The target was the large ribosomal subunit protein eL30, from the TACK group of archaea: MIDIDKAIATAVKTGKVVFGAKEAMRSVKSGKARMIMIASNTLFSTKENLGHNGRLSEIPIVTYKGNNFDLGRICGKRFPVGTLTVKEPGDSAILKLIEEIEKEQTLSKSDGGGPISG

The starting design was a minibinder of 93 residues: SRRQAARLDKVLDEMAETHPDDNFIQNLEKIKAMKTVSDKLDYLLKLLGHMAKMVGDKKLEKLVKKMRKMNNAQIIEAAAAFVAEVAEEEANN

In silico complex, binder last:
């Protein structure tokens, strides 16, 4: 099981990660990113723009459950992080995290554990 | 003064470069739009104190407490030093 917080921290420490929506958009448009992660409270306009361009460039965009302060702390930074771009995963398992999220989402939908009335 | 306001606005611009979070940058832009240096600094210290607590930066928490007892010129230069420290840490990352 991949610990998402540890994977993020390891990618920052051992890989190539850049921060901010500006760098993320540049990377999405150039296709030079392996993935993008956004905080739960990232501006809606930023989320929409990255989503649109990410689909065109086939770059995965994953939402972190925590807010920008939580993500900043996980990254070991003294500042909030609303958006980060993984260019190189380094020693992290972060790219496998994308696969695990997609697998879990598929299982949840197939499980049909959705609302049973009541 | 106008010189202090210009110096502070430059520090805020540099802070936006080292803190590339859109929500945080919006707060810096609100500060730049304020009329007096004292109002700008009051808001800035609240913003930095909150950030320090939320990201767990105890060094910055202590700095903010000291800055609340400083005069405006001292606060501006302490903020500048903080920004430079963050920038250096990122360059050495």
């Amino acid at each position: 099981m991949i610990d998402i917080d540890k994977a993020i921290a390891t990618a920052v420490k051992t890989g190539k990660v850049v921060f901010g929506a500006k760098e993320a958009m540049r990377s999405v448009k150039s296709g030079k990113a392996r993935m993008i992660m956004i905080a739960s409270n990232t501006l809606f306009s930023t989320k929409e723009n990255l989503g649109h361009n990410g689909r065109l460039s086939e770059i995965p965009i994953v939402t972190y459950k925590g807010n920008n302060f939580d993500l900043g702390r996980i990254c070991g930074k003294r500042f909030p992080v609303g958006t980060l771009t993984v260019k190189e995963p380094g020693d992290s398992a972060i790219l496998k995290l994308i696969e695990e999220i997609e697998k879990e989402q598929t299982l949840s939908k197939s499980d049909g554990g959705g609302p049973i009335s009541g | 003064s106008r010189r202090q306001a210009a110096r502070l606005d430059k520090v805020l611009d540099e802070m936006a470069e080292t803190h590339p979070d859109d929500n945080f940058i919006q707060n810096l832009e609100k500060i730049k739009a304020m009329k007096t240096v004292s109002d700008k600094l009051d808001y800035l210290l609240k913003l930095l104190g909150h950030m320090a607590k939320m990201v767990g930066d105890k060094k910055l928490e202590k700095l903010v407490k000291k800055m609340r007892k400083m005069n405006n010129a001292q606060i501006i230069e302490a903020a500048a030093a903080f920004v430079a420290e963050v920038a250096e840490e990122e360059a050495n990352n």

Let's begin with the site. The target offered a nonpolar patch made of F69, F79 and P80, bordered by the positively charged R73, K77 and R78. Binder helices 3 and 5 met this region, while a binder loop and the start of helix 2 reached the target's F19, N68, L43 and T46. Every structure here came from a model, and every effect on binding was computed from those structures rather than measured. Each trial mutated the best design so far, which we'll call the parent sequence.

## Trial 1

With T18->V + F24->N + E85->Q, predicted binding was weaker. Binder position 18 only grazed target F79 either way. But N24 lost the phenylalanine's packing on target P80, and neutral Q85 lost the salt bridge to target R78. Either loss could have mattered, and the starting design remained the parent sequence.

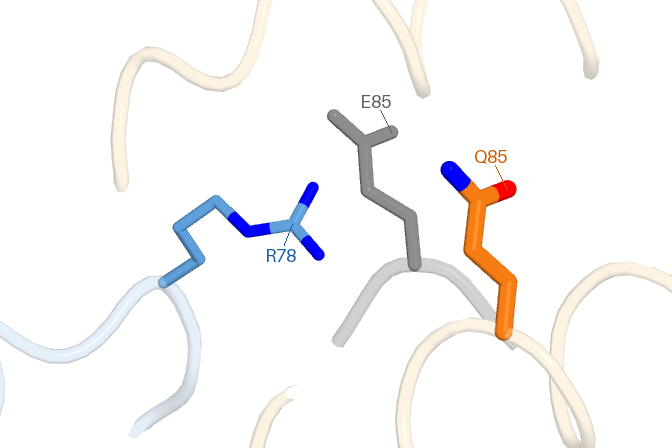
E85->Q beside target R78, with the old side chain in gray, the new one in orange and the target in blue. The close-ups each come from a single predicted structure, whose polar contacts are dashed; the text counts only contacts that most of the models share.

## Trial 2

V55->L + L60->G made predicted binding much stronger. In binder helix 3, valine had touched target F69 and R78; the longer leucine also reached G72, F79 and P80. Position 60, in binder helix 4, hardly met the target before or after. Fuller packing is a tempting explanation, but the mutations came together, so we can't credit leucine alone. Both were carried forward.

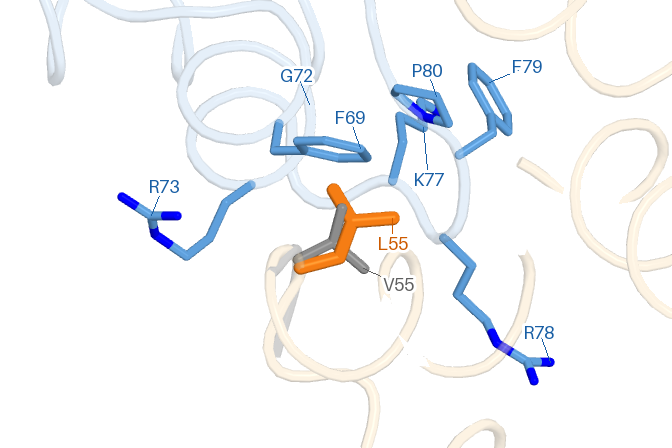
V55->L among target F69, G72, R78, F79 and P80.

## Trial 3

Predicted binding became far weaker with D22->H + F24->L. In binder helix 2, histidine still lay against target L43 but lacked the aspartate's hydrogen bond to T46, while L24 no longer held target P80. Binder P20 also came away from target F19 and G20, suggesting that the adjoining loop had been disturbed. The pair was dropped.

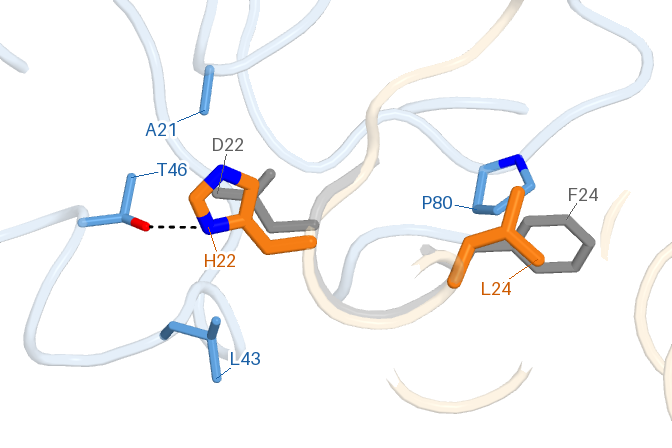
D22->H + F24->L with target A21, L43, T46 and P80.

## Trial 4

Next came D22->E + L55->K, and predicted binding was much weaker. The variant couldn't be placed reliably on the target, so we have only the old contacts to reason from. Binder L55 had sat among target F69, F79 and R78, where lysine would plausibly bury a positive charge beside another. Neither mutation was kept.

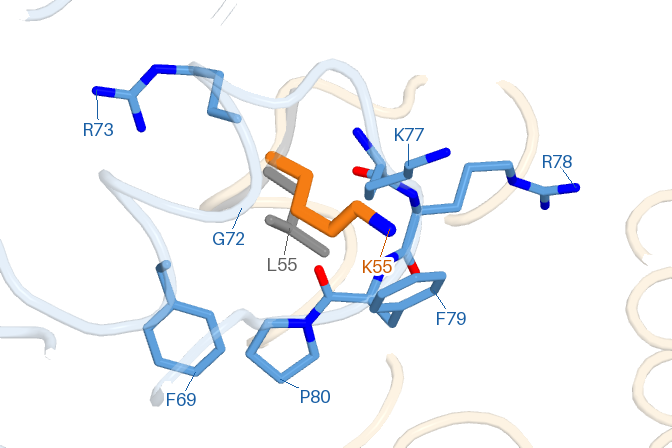
L55->K laid onto the parent sequence's pose, near target F69, R78 and F79.

## Trial 5

H19->S + E90->Q weakened predicted binding and was set aside. Serine in the binder loop still touched target F79. In helix 5, however, E90 had packed against target K77 and F79 and formed a salt bridge with the lysine, whereas Q90 only brushed them. Glutamine is about the size of glutamate, so the missing charge was a likely contributor.

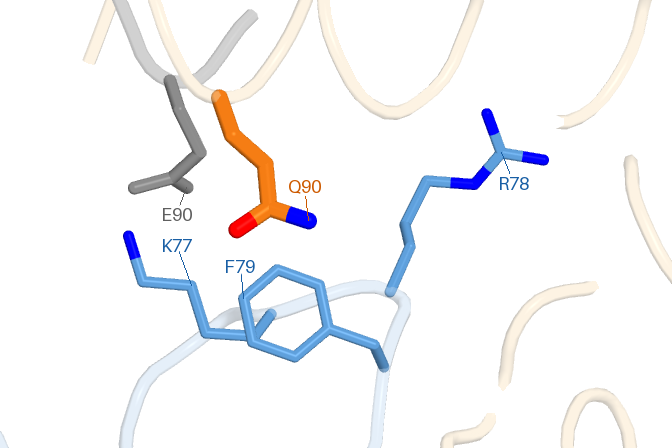
E90->Q beside target K77, R78 and F79.

## Trial 6

For M51->L + E90->F, the prediction was far weaker binding, with no dependable arrangement of the complex. Binder M51 had rested on target F69 and P80, and E90 had paired with target K77. A branched leucine may have fitted poorly, and phenylalanine could not supply a salt bridge. The parent sequence stood.

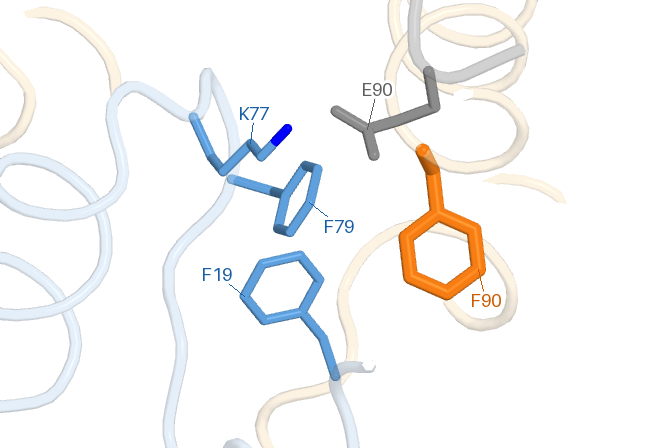
E90->F with target F19, K77 and F79.

## Trial 7

With D22->E + N23->L + M54->Q, predicted binding was stronger. The longer E22 preserved the contact with target L43 and the hydrogen bond to T46, and added packing on A21 and T46. Binder L23 gave up a hydrogen bond to the target's N41 backbone but stayed against L43, a suitable nonpolar partner. Q54 made the same contacts as methionine, and binder V86 regained contact with target F79. Closer packing by helix 2 may explain the gain. All three mutations entered the parent sequence.

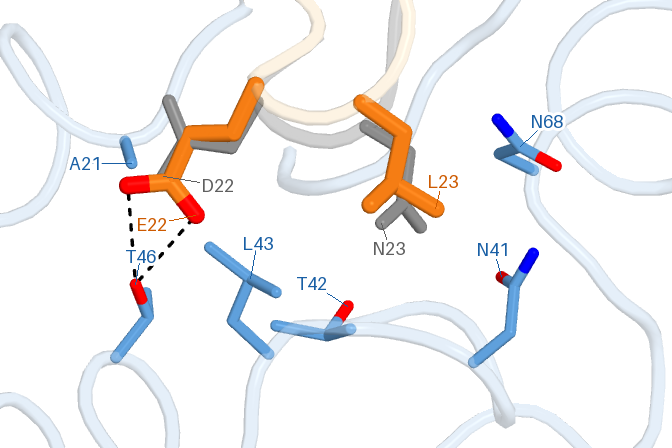
D22->E + N23->L near target A21, N41, L43 and T46.

## Trial 8

F24->N + F82->R left predicted binding much weaker, and both were discarded. No trustworthy pose emerged. Previously, binder F24 had leaned on target P80, and F82 had just reached target R78. Replacing both rings with polar groups may have unsettled the binder's own packing, and the new arginine may have repelled the target's.

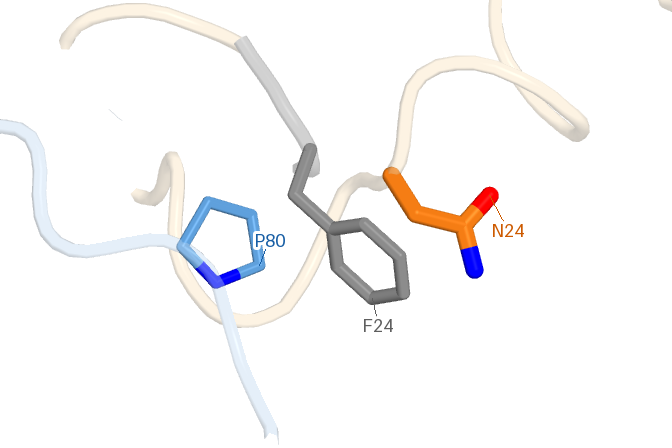
F24->N beside target P80.

## Trial 9

Far weaker predicted binding followed D21->L + L55->E, and the binder's placement became uncertain. In the binder loop, D21 had hydrogen-bonded to target N68 and the backbone of G82, which a leucine side chain cannot do. Glutamate at 55 also brought charge to a largely nonpolar contact. Either could have been costly, and neither was retained.

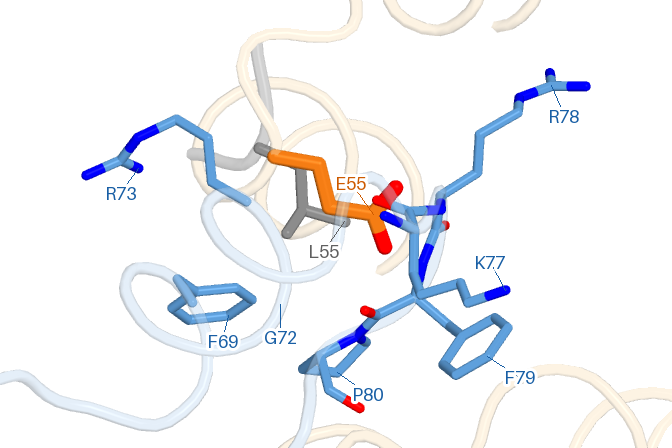
L55->E laid onto the parent sequence's pose, among target F69, R78, F79 and P80.

## Trial 10

T18->M + Q26->M + Q54->L gave weaker predicted binding. Binder positions 18 and 26 remained at the fringe, skimming target F79 and L43 respectively. L54 kept the packing on target F69 and the hydrogen bond to R73, which came from the binder's backbone. The contacts did not explain this result, and the parent sequence stayed.

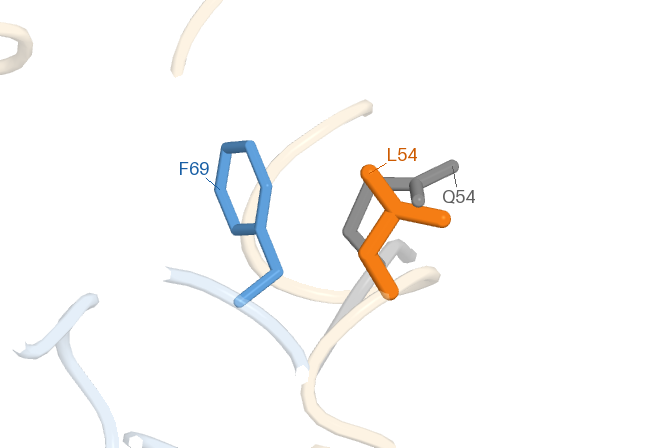
Q54->L against target F69.

## Trial 11

Predicted binding weakened with M51->Q + E90->Q, so the pair was left behind. Binder Q51 still met target F69 and P80, and even added a hydrogen bond to the R78 backbone. Q90 retained target F79 but lost K77. Notice that a new hydrogen bond need not pay off: a polar group must shed water to make it, and here a salt bridge disappeared too.

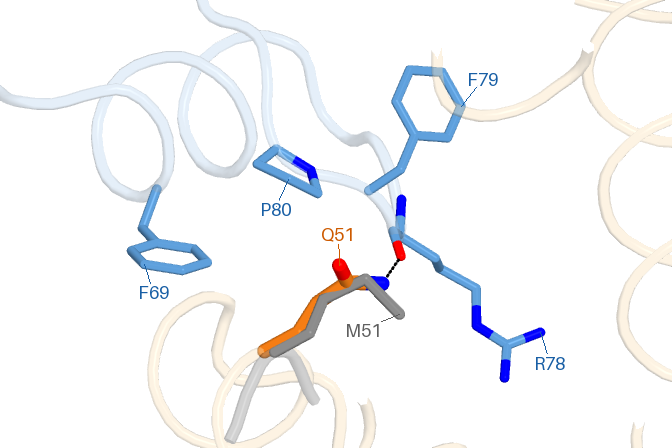
M51->Q with target F69, R78, F79 and P80.

## Trial 12

Q54->M + L55->V restored two starting residues and left predicted binding about the same. Binder position 54 kept its contacts, while valine withdrew from target G72, F79 and P80, retaining F69 and R78. This should make us cautious about trial 2. Leucine's extra reach was apparently dispensable here, so perhaps G60 had contributed, or other mutations now compensated. The parent sequence kept Q54 and L55.

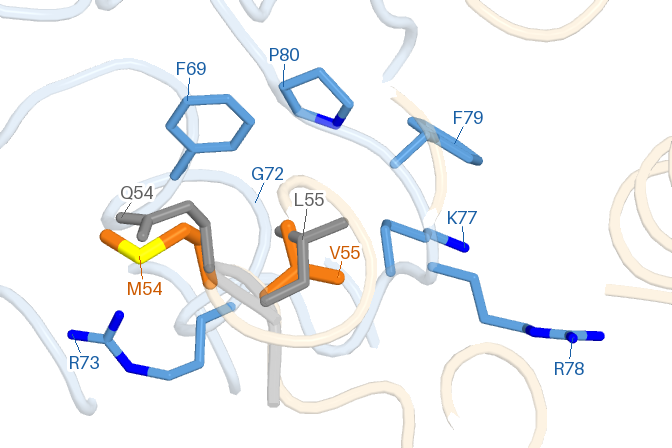
Q54->M + L55->V near target F69, G72, R73, R78, F79 and P80.

## Trial 13

After D21->S + M51->L, predicted binding was much weaker, and the model gave no convincing pose. Serine is shorter than aspartate and uncharged, so it may have failed to bridge target N68 and G82. But leucine at binder position 51 had also featured in trial 6, and could have shared the blame. Both were rejected.

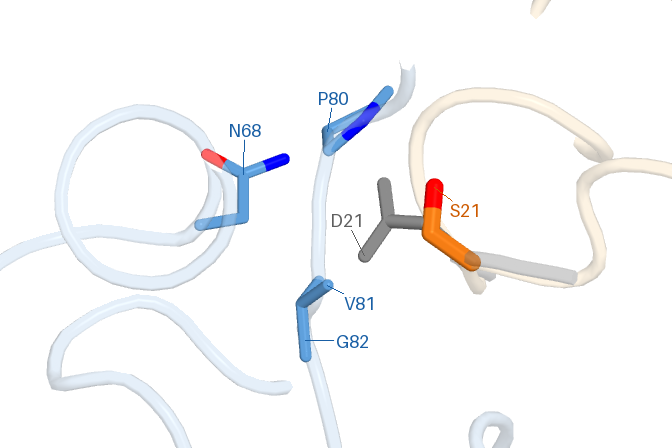
D21->S laid onto the parent sequence's pose, beside target N68, P80, V81 and G82.

## Trial 14

M51->F + Q54->L produced far weaker predicted binding and was not adopted. Both positions kept their target partners, yet binder F24 lost target P80 and binder H50 lost target F69, while binder F82 gained packing on target R78. Since Q54->L had accompanied a milder decline in trial 10, we might suspect that the rigid ring at 51 crowded its neighbors.

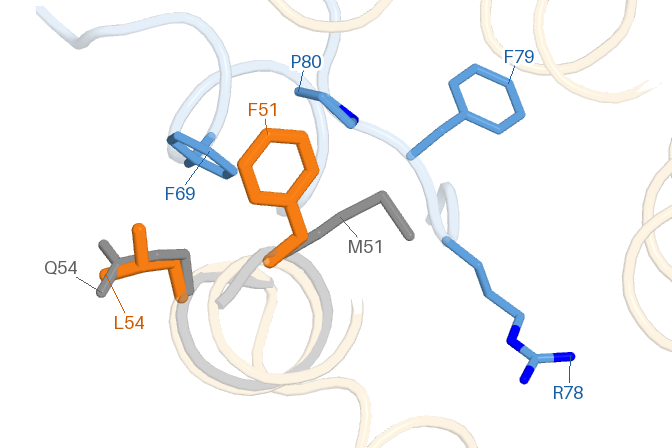
M51->F + Q54->L with target F69, R78, F79 and P80.

## Trial 15

With P20->Q + H50->Y + E90->V, predicted binding weakened sharply. The binder's proline had sat against target F19 and G20, which glutamine only skimmed. Y50 stayed on target F69. V90 kept target F79 but lost the K77 salt bridge, and binder E89 lost its bridge to target R78. New contacts from binder N93 to target V17 and F19 apparently fell short of compensating, and nothing was carried forward.

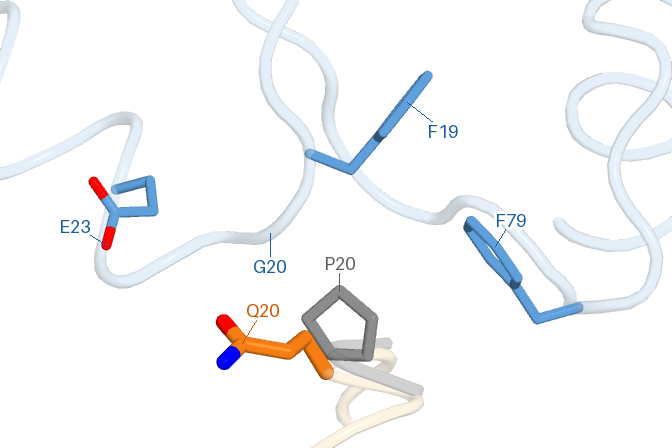
P20->Q near target F19, G20, E23 and F79.

## Trial 16

D21->H + Q54->R made predicted binding much weaker, leaving no reliable pose to inspect. A bulky histidine probably couldn't reproduce the aspartate's hydrogen bonds to target N68 and G82, and arginine at binder position 54 would have added positive charge near target R73. The parent sequence was unchanged.

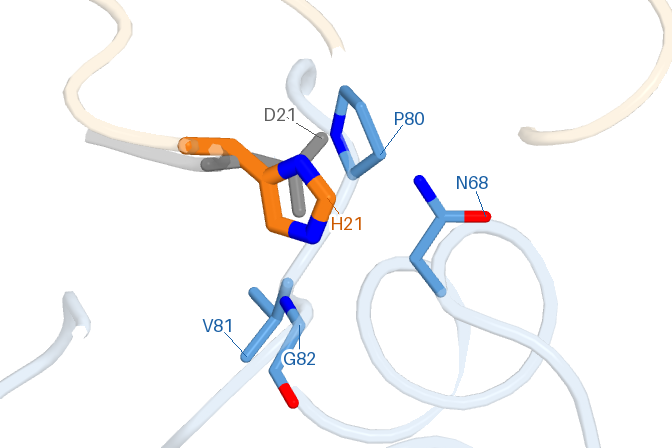
D21->H with target N68, P80, V81 and G82.

## Trial 17

H19->M + V86->I strengthened predicted binding, and both were kept. Methionine in the binder loop maintained contact with target F79, while the larger isoleucine in helix 5 reached R78 as well as F79. Nearby, binder M51 gained target F79 and L55 gained target R73, although binder F24 and L55 both left target P80. A more nonpolar surround for the F79 ring plausibly helped, though neither mutation was tested alone.

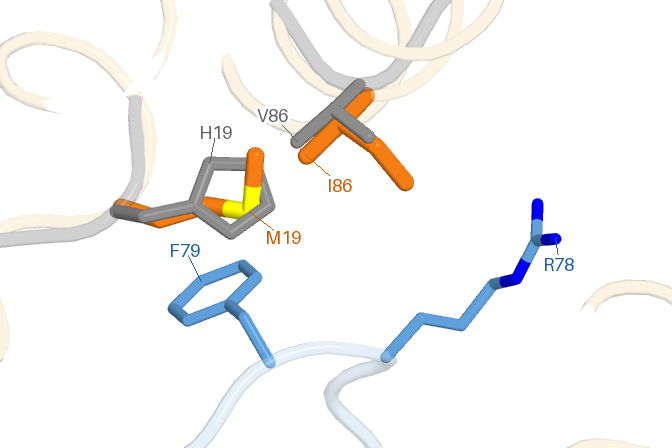
H19->M + V86->I beside target R78 and F79.

## What the predictions favored

The best design carried H19->M + D22->E + N23->L + M54->Q + V55->L + L60->G + V86->I. Its interface was modelled with confidence, and its predicted binding was much stronger than the starting design's.

Here is its sequence: SRRQAARLDKVLDEMAETMPDELFIQNLEKIKAMKTVSDKLDYLLKLLGHMAKQLGDKKGEKLVKKMRKMNNAQIIEAAAAFVAEIAEEEANN

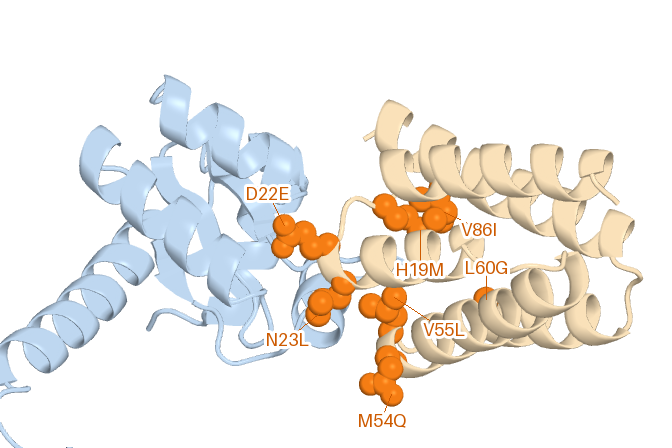
The whole final complex, with the target pale blue, the binder pale orange and the side chains that differ from the start as orange spheres.

So what did this target want? Because mutations always came in groups, the lessons for single positions are inferences. First, the predictions favored nonpolar side chains around target F69, F79 and P80, supplied by binder M19, M51, L55 and I86. Valine was tolerated at 55 alongside M54, but variants with either charge at 55 fared badly, and every variant replacing M51 or F24 lost ground.

Second, they favored a precisely fitted loop and helix 2 entrance: binder P20 on target F19 and G20, D21 hydrogen-bonded to target N68 and G82, E22 hydrogen-bonded to target T46, and L23 against target L43.

Third, they favored acidic partners for the basic rim, with binder D57 and E85 meeting target R78, and binder E90 meeting target K77. To follow these predictions, keep that aspartate at 21 and the flexible methionine at 51, and avoid burying charge in the nonpolar patch, adding arginine near the target's basic residues, or removing the acids that face them.